The target is a DsrE family protein from Actinomycetota.

Target sequence: MSDQTPTDAAGEPNTAPERAPAEAADPGRTIVLALGTAPKHGATVAALRLAHEAVQRGHQVAVYAYGDGVRVGAEGCPTGAYVREFIGEGADDGPVRWIVDGSDPRTSTQVPGVQRGDGSDLWRLIRAGDVVLGVTA

Starting binder: SSEALAAMVDYLIETRARLVSSEDRDDRVIFRIELADGGRSEMIFDKADPDSAYVRDPDSGKPVFVFNADGTVRPVVVAN

Modelled complex:
Amino acid sequence: MSDQTPTDAAGEPNTAPERAPAEAADPGRTIVLALGTAPKHGATVAALRLAHEAVQRGHQVAVYAYGDGVRVGAEGCPTGAYVREFIGEGADDGPVRWIVDGSDPRTSTQVPGVQRGDGSDLWRLIRAGDVVLGVTA
Amino acid sequence: SSEALAAMVDYLIETRARLVSSEDRDDRVIFRIELADGGRSEMIFDKADPDSAYVRDPDSGKPVFVFNADGTVRPVVVAN
């Protein structure tokens, strides 16, 4: 018979069970990305890489694209395909929300899953977010 | 899949950071960050190595890495 009780397993660091079962109130955080930089801007690329990693770590990401950032999710822009994949198929229930400034006359057709919004949406996101990344030039 | 990027995400979450400005240089991207406690740091992304990132003290310019084996963030003392 094993003399060891399961209590020794509690001493291991970083052994918490993964995204498993019952805990719907997972402590995942919300990262708000106020994205104001163009598709090829280095800050856009860095911010999107951070956002992607955050989702892989079980966090939620809410993007508000404005100014030059309205182009990042646009159809016909090379980054649009990335945005489509980042949002995924089930955008309503997924960890990623992508809202574009619908009041900006530069805002063109966006890839599926992008929602159109305005400054009240941005303000709401900022008030609810755990981390806010204001990405501007 | 990047350990550096994962550590940067953990840092932002643990410190409840706010990004106050950014700079796009030829060789790097700099995020200037204000922490919830009023402290400041800079997060650096190397353009030559997309999986490379670190945090530094804006006054001294010396790196400060904050990563624990259990996934939590901690200060790393950088020797001079």

All structures and outcomes here are computed, with each change judged from a predicted interface and nothing measured.

## Mutant 1

What happens when the binder has threonine in place of Ser2, lysine in place of Leu5 and tyrosine in place of Phe31?

Result: The modelled interface deteriorates sharply, leaving no reliable placement for the binder. In the starting design, Ser2 grazes target Glu53, Leu5 lies against target Arg49 and Glu53, and Phe31 covers target Ala43, Ala46, Ala47 and Leu50. A hydroxyl may suit that nonpolar patch poorly, and lysine could repel the arginine. The starting binder remains the working design.

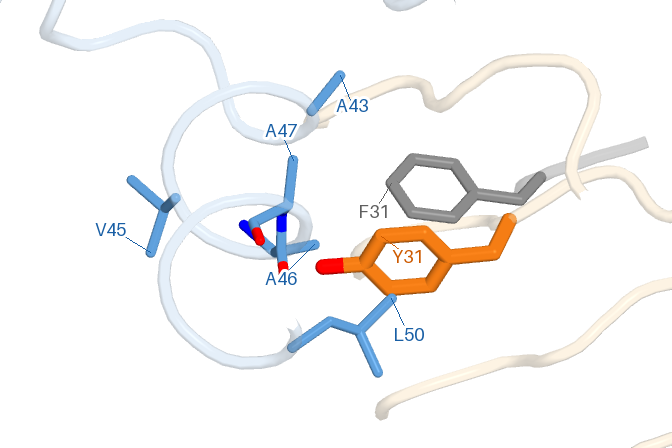
Tyrosine (orange) in place of Phe31 (gray), overlaid on the earlier pose near target Ala43, Ala46, Ala47 and Leu50 (blue). In every panel, a dashed line is a polar contact in that particular model; only those that persist from model to model count as bonds in the text.

## Mutant 2

How about glutamine in place of Leu12, tyrosine in place of Ala69 and alanine in place of Asp70?

Result: Predicted affinity falls steeply, and the mutant is dropped. The binder docks differently: position 12 trades target Leu133 for target Trp123, Tyr69 brushes target Asp26, and position 70 stays uninvolved. Making a hydrophobic contact polar may undermine the original arrangement.

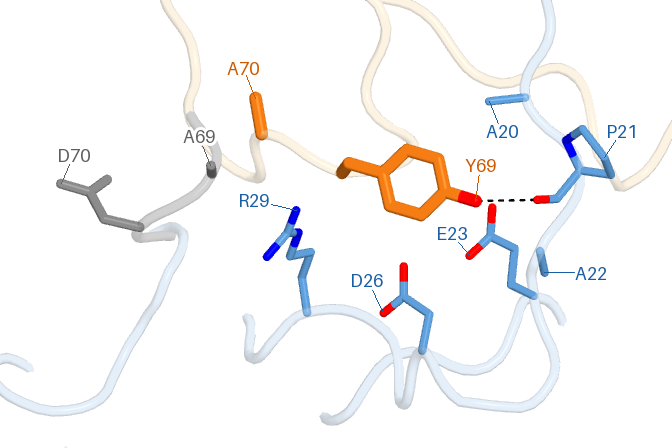
Tyrosine and alanine in place of Ala69 and Asp70 near target Asp26, with the old binder overlaid on the new pose.

## Mutant 3

What follows from asparagine in place of Ser2, threonine in place of Leu5 and glutamate in place of Asn68?

Result: The modelled interface improves, and this becomes the working design. Thr5 keeps leucine's contacts, reaches target Leu50 and hydrogen-bonds to target Arg49. Asn2's backbone and the binder's Ser1 now hydrogen-bond to target Glu53, and binder Leu12 also meets target Leu50. Glu68 makes no lasting contact. Polar groups plausibly suit this charged stretch of helix, though no replacement earns the credit alone.

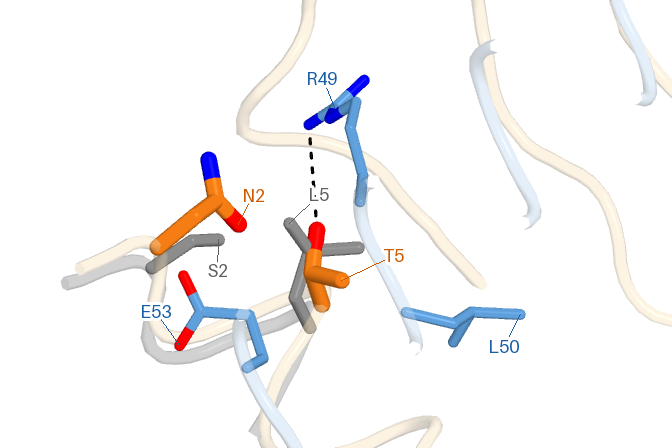
Threonine and asparagine in place of Leu5 and Ser2, beside target Arg49, Leu50 and Glu53.

## Mutant 4

Can the binder take glutamate in place of Ser1, asparagine in place of Val9 and arginine in place of Leu19?

Result: The modelled interface deteriorates badly, so the working design stands. No dependable pose emerges. Ser1's partner is target Glu53, which glutamate could repel. Val9 nestles against target Leu50, Glu53 and Ala54, while Leu19 rests on target Leu133 and forms backbone hydrogen bonds with target Val132 and Gly134. Both positions probably need nonpolar side chains.

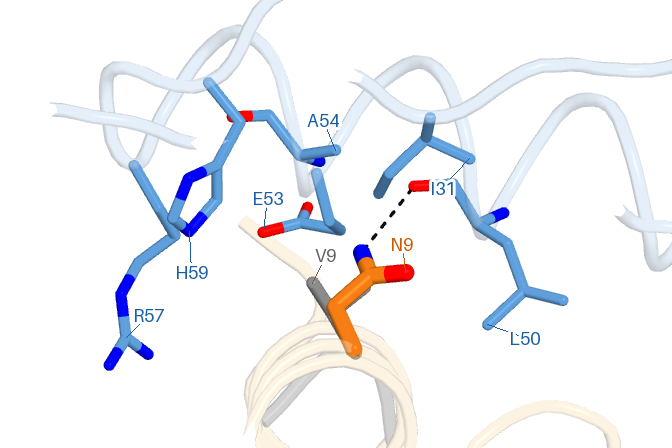
Asparagine in place of Val9, near target Leu50, Glu53 and Ala54.

## Mutant 5

What about aspartate in place of Ala6, histidine in place of Ser22 and serine in place of Asp24?

Result: These are expected to reduce affinity greatly and are discarded. The binder's position becomes uncertain. In the working design, Ala6 touches target Arg57, while Ser22 and Asp24 hydrogen-bond to the target backbone at Thr136 and Gly42, respectively. A bulky ring and a shorter side chain might disrupt those bonds.

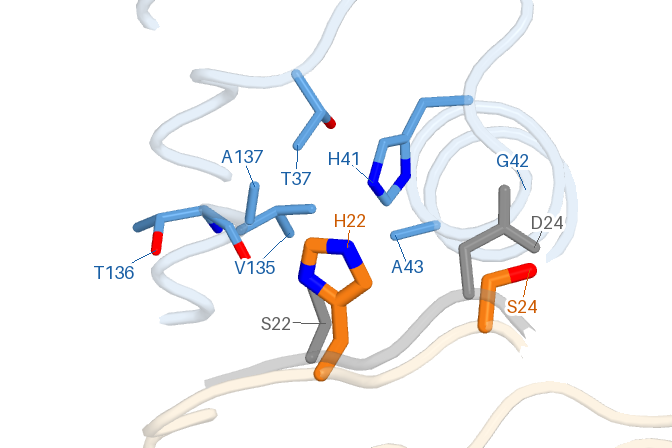
Histidine and serine in place of Ser22 and Asp24, overlaid on the earlier pose near target Gly42 and Thr136.

## Mutant 6

What comes of isoleucine in place of Thr5, alanine in place of Ser21 and lysine in place of Ser52?

Result: The modelled interface deteriorates, and the working design is unchanged. The pose shifts. Ile5 touches the same target residues as threonine but has no hydroxyl for target Arg49. Ala21 loses serine's faint contacts with target Gly134 and Thr136, and position 52 remains unengaged. Either loss could contribute.

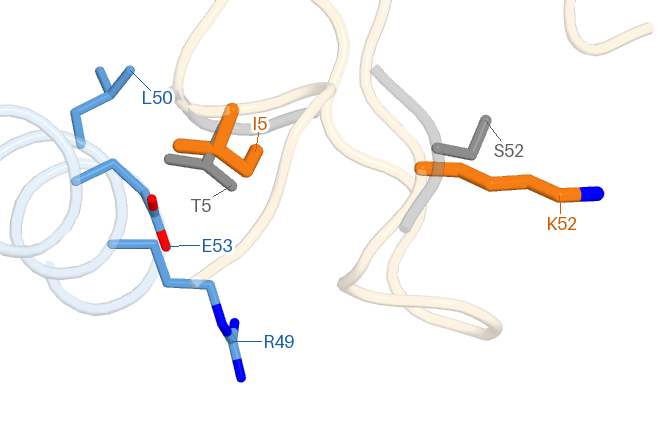
Isoleucine and lysine in place of Thr5 and Ser52, with target Arg49, Leu50 and Glu53 and the old binder overlaid on the new pose.

## Mutant 7

What does leucine in place of Ile33 do on its own?

Result: It is expected to enhance affinity and joins the working design. Neither side chain makes steady contact with the target, so the effect is presumably indirect, perhaps through the binder's core. Binder Asp10, Leu12 and Leu19 gain contacts with target Arg57, Val131 and Val135, respectively, although Leu19 loses its backbone bond to target Gly134.

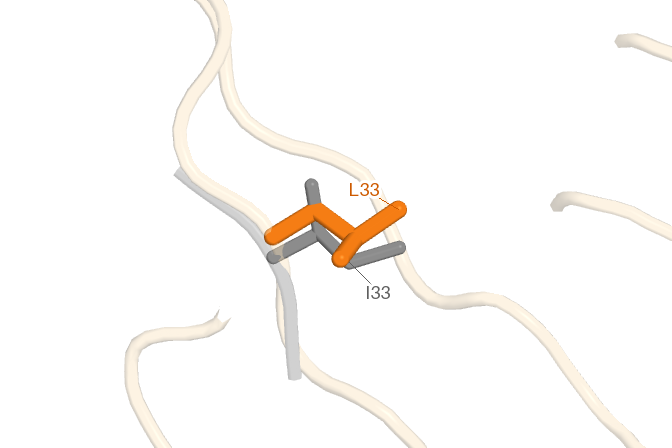
Leucine in place of Ile33, with no target residue close enough to draw.

## Mutant 8

How does the binder fare with leucine in place of Asn2, alanine in place of Leu12 and glutamine in place of Val29?

Result: Predicted affinity drops heavily, and none is kept. No convincing complex forms. Asn2 bonds to target Glu53 through its backbone, which leucine could also do. Likelier culprits are shrinking Leu12, which spans target Leu50, Val131 and Leu133, and putting an amide where Val29 fits against target Gly42, Ala43 and Ala46.

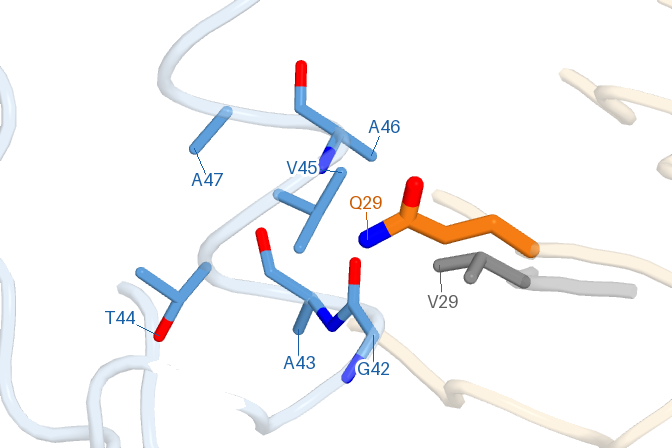
Glutamine in place of Val29, overlaid on the earlier pose near target Gly42, Ala43 and Ala46.

## Mutant 9

And leucine in place of Arg18, isoleucine in place of Asp24 and valine in place of Phe31?

Result: The modelled interface deteriorates severely, and the trio is set aside. The binder finds no settled position. Arg18 only skims target Val132, so it has little to lose. Isoleucine, however, cannot reproduce Asp24's hydrogen bond to target Gly42, and valine is probably too small to cover Phe31's alanine-rich patch on the target.

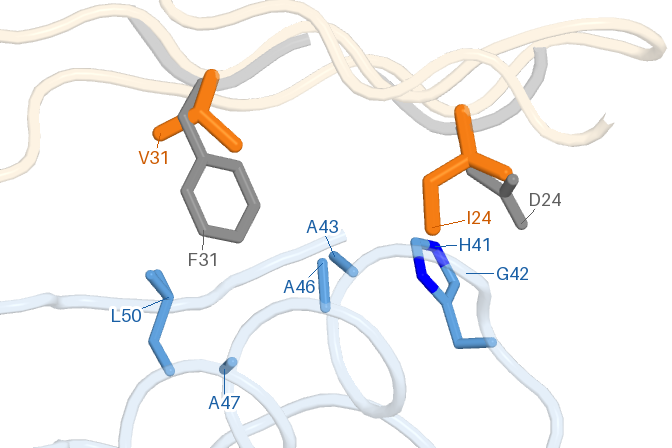
Isoleucine and valine in place of Asp24 and Phe31, overlaid on the earlier pose near target Gly42, Ala46 and Leu50.

## Mutant 10

What if the binder carries methionine in place of Ala6, threonine in place of Leu12 and glutamine in place of Asp24?

Result: A large loss of affinity is predicted, so the working design stays. The docking is unreliable. Methionine may crowd target Arg57, threonine offers less hydrophobic surface than Leu12, and glutamine changes both reach and charge beside target His41 and Gly42. Their effects cannot be separated.

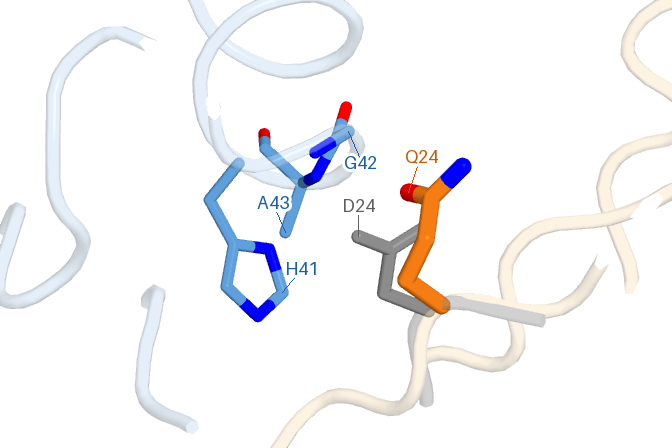
Glutamine in place of Asp24, near target His41, Gly42 and Ala43.

## Mutant 11

Is there room for phenylalanine in place of both Leu12 and Leu19, with aspartate in place of Ser22?

Result: The modelled interface deteriorates drastically, and all three are rejected. No trustworthy pose remains. Both leucines touch target Leu133, where rigid rings may fit poorly despite being hydrophobic. Aspartate also lacks the hydroxyl with which Ser22 can donate a hydrogen bond to the backbone of target Thr136.

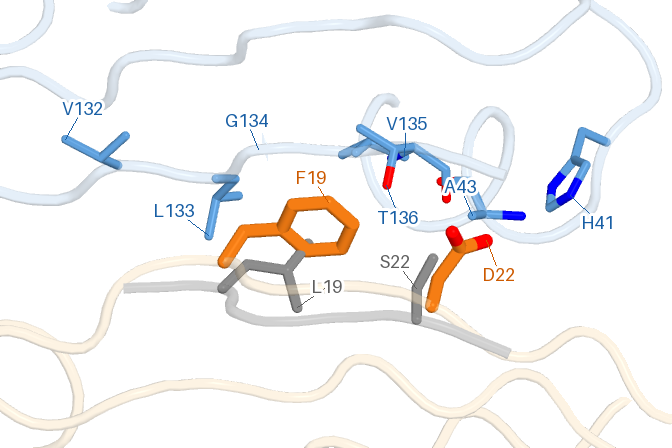
Phenylalanine and aspartate in place of Leu19 and Ser22, overlaid on the earlier pose near target Leu133, Val135 and Thr136.

## Mutant 12

What is the effect of valine in place of Ala4, leucine in place of Thr5 and threonine in place of Ser60?

Result: They are expected to reduce affinity and are not carried forward. Positions 4 and 60 stay off the interface. The restored Leu5 meets target Arg49 and Glu53 but misses target Leu50. As the pose shifts, binder Leu12 loses target Leu50 and Val131, and binder Ile13 loses target Ile31. Compact threonine may let the helix seat better.

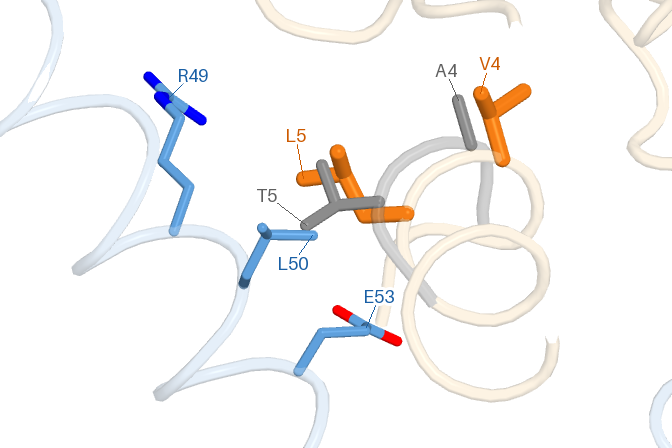
Leucine and valine in place of Thr5 and Ala4, with target Arg49, Leu50 and Glu53 and the old binder overlaid on the new pose.

## Mutant 13

What about leucine in place of Ser1, phenylalanine in place of Leu12 and leucine in place of Phe45?

Result: Predicted affinity plunges, leaving the working design as it is. The binder cannot be placed with confidence. Ser1 has only a glancing contact with target Glu53, but Phe45 leans on target Ala46 and Leu50, where leucine might leave a gap. Phe12 again accompanies a large loss, though never in isolation.

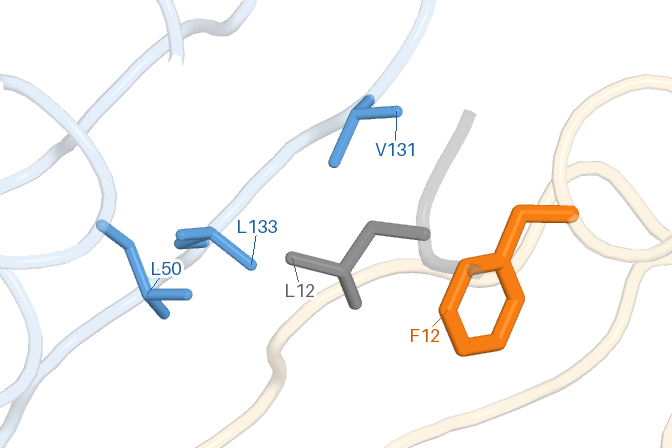
Phenylalanine in place of Leu12, overlaid on the earlier pose near target Leu50, Val131 and Leu133.

## Mutant 14

What results from alanine in place of Glu3, threonine in place of Ser22 and proline in place of Ser41?

Result: The modelled interface deteriorates, and this mutant is left behind. Thr22 retains the bond to target Thr136 and adds contact with target Ala43, while the other two positions stay clear of the target. The binder's first helix gains some contacts and loses others, with no obvious net cost. Proline might strain its binder strand, since it cannot donate a backbone hydrogen bond.

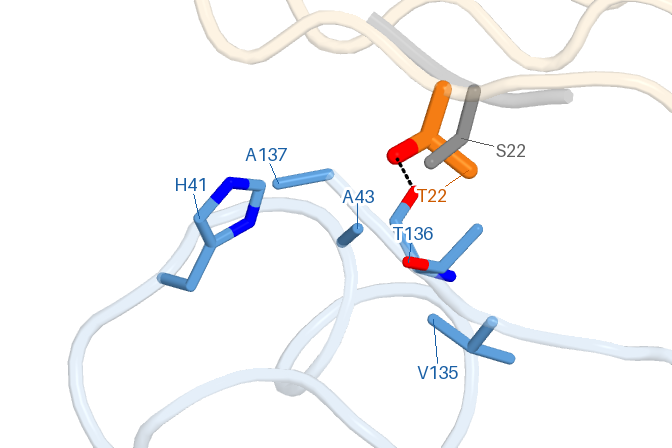
Threonine in place of Ser22, near target Ala43 and Thr136.

## Mutant 15

How do proline in place of Glu3, glutamine in place of Met8 and leucine in place of Arg18 play out?

Result: Together they are expected to enhance affinity, giving a new working design. Pro3 stays off the target, and Gln8, like methionine, just grazes target Leu50. Leu18 settles against target Val132, a plausible hydrophobic match that arginine only skimmed. Binder Leu19 regains its backbone bond to target Gly134. Binder Ala6 and Val9 add contacts while Asp10 and Val29 lose some, so credit remains uncertain.

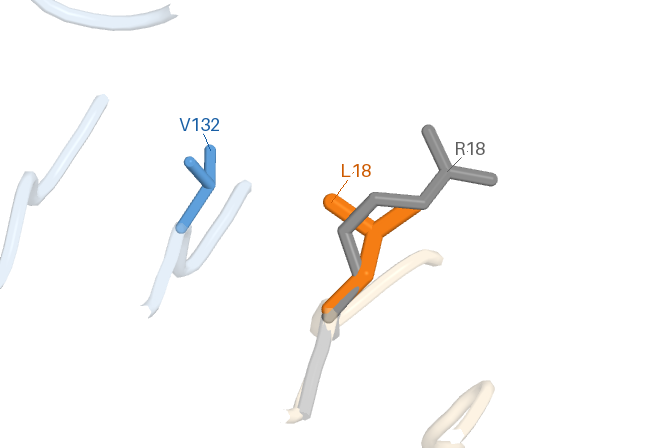
Leucine in place of Arg18, beside target Val132.

## Mutant 16

What happens with arginine in place of Asn2, tryptophan in place of Gln8 and serine in place of Phe31?

Result: The modelled interface deteriorates markedly, and the working design is retained. No pose is credible. Bulkier residues near target Glu53 and Leu50 could interfere, but the likelier cost is removing Phe31's ring, since serine would leave the target's nonpolar patch largely uncovered.

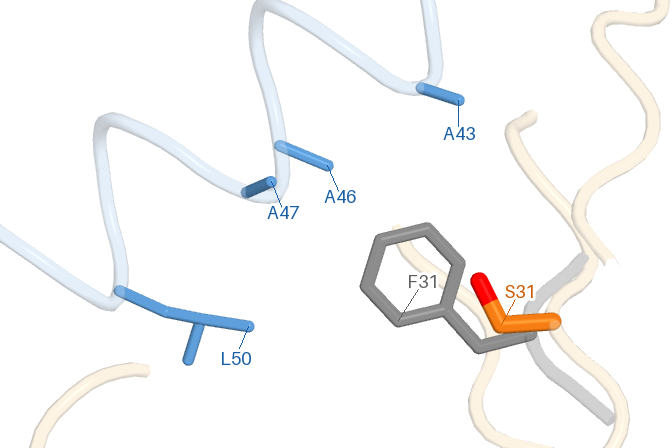
Serine in place of Phe31, overlaid on the earlier pose near target Ala43, Ala46, Ala47 and Leu50.

## Mutant 17

What does glutamine in place of Ser22 do alone?

Result: Predicted affinity is essentially unchanged, and serine stays. Gln22 preserves the hydrogen bond to target Thr136 and reaches target Ala43, while binder Leu19 loses target Val135. The gain and loss may cancel, and the position evidently accepts a longer hydrogen-bond donor.

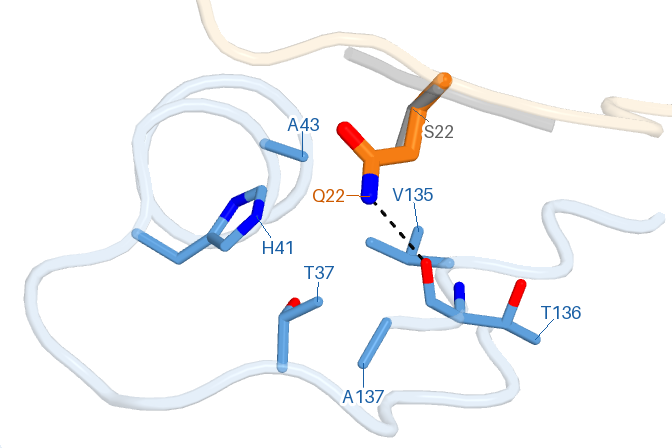
Glutamine in place of Ser22, near target Ala43 and Thr136.

## What the predictions favor

The best design is mutant 15, whose confidently modelled interface is far better than the starting one. It carries Asn2, Pro3, Thr5, Gln8, Leu18, Leu33 and Glu68.

Final binder: SNPATAAQVDYLIETRALLVSSEDRDDRVIFRLELADGGRSEMIFDKADPDSAYVRDPDSGKPVFVFEADGTVRPVVVAN

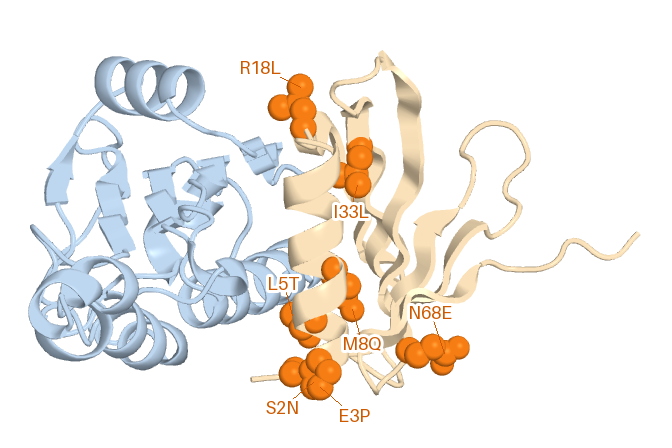
The final complex, with the target pale blue, the binder pale orange and side chains that differ from the start as orange spheres.

The predictions favor a hydrophobic center. Binder Phe31, Phe45 and Val29 cover the target helix from Gly42 to Leu50, while binder Val9, Leu12 and Ile13 meet target Leu50, Ala54, Val131 and Ile31. Binder Ala17 and Leu19 pair their backbones with the target strand at Val132 and Gly134, with binder Leu18 and Leu19 supplying nonpolar side chains.

Around the edge, the models prefer polar partners: binder Ser1 and Thr5 near target Glu53, binder Asp10 and Arg16 in salt bridges with target Arg57 and Asp130, serine or glutamine at binder position 22 for target Thr136, and binder Asp24 for target Gly42.

They argue against adding polarity or changing size in the hydrophobic center, especially at binder Leu12 and Phe31, and against replacing binder Asp24. These warnings come from combined replacements, so each is an inference.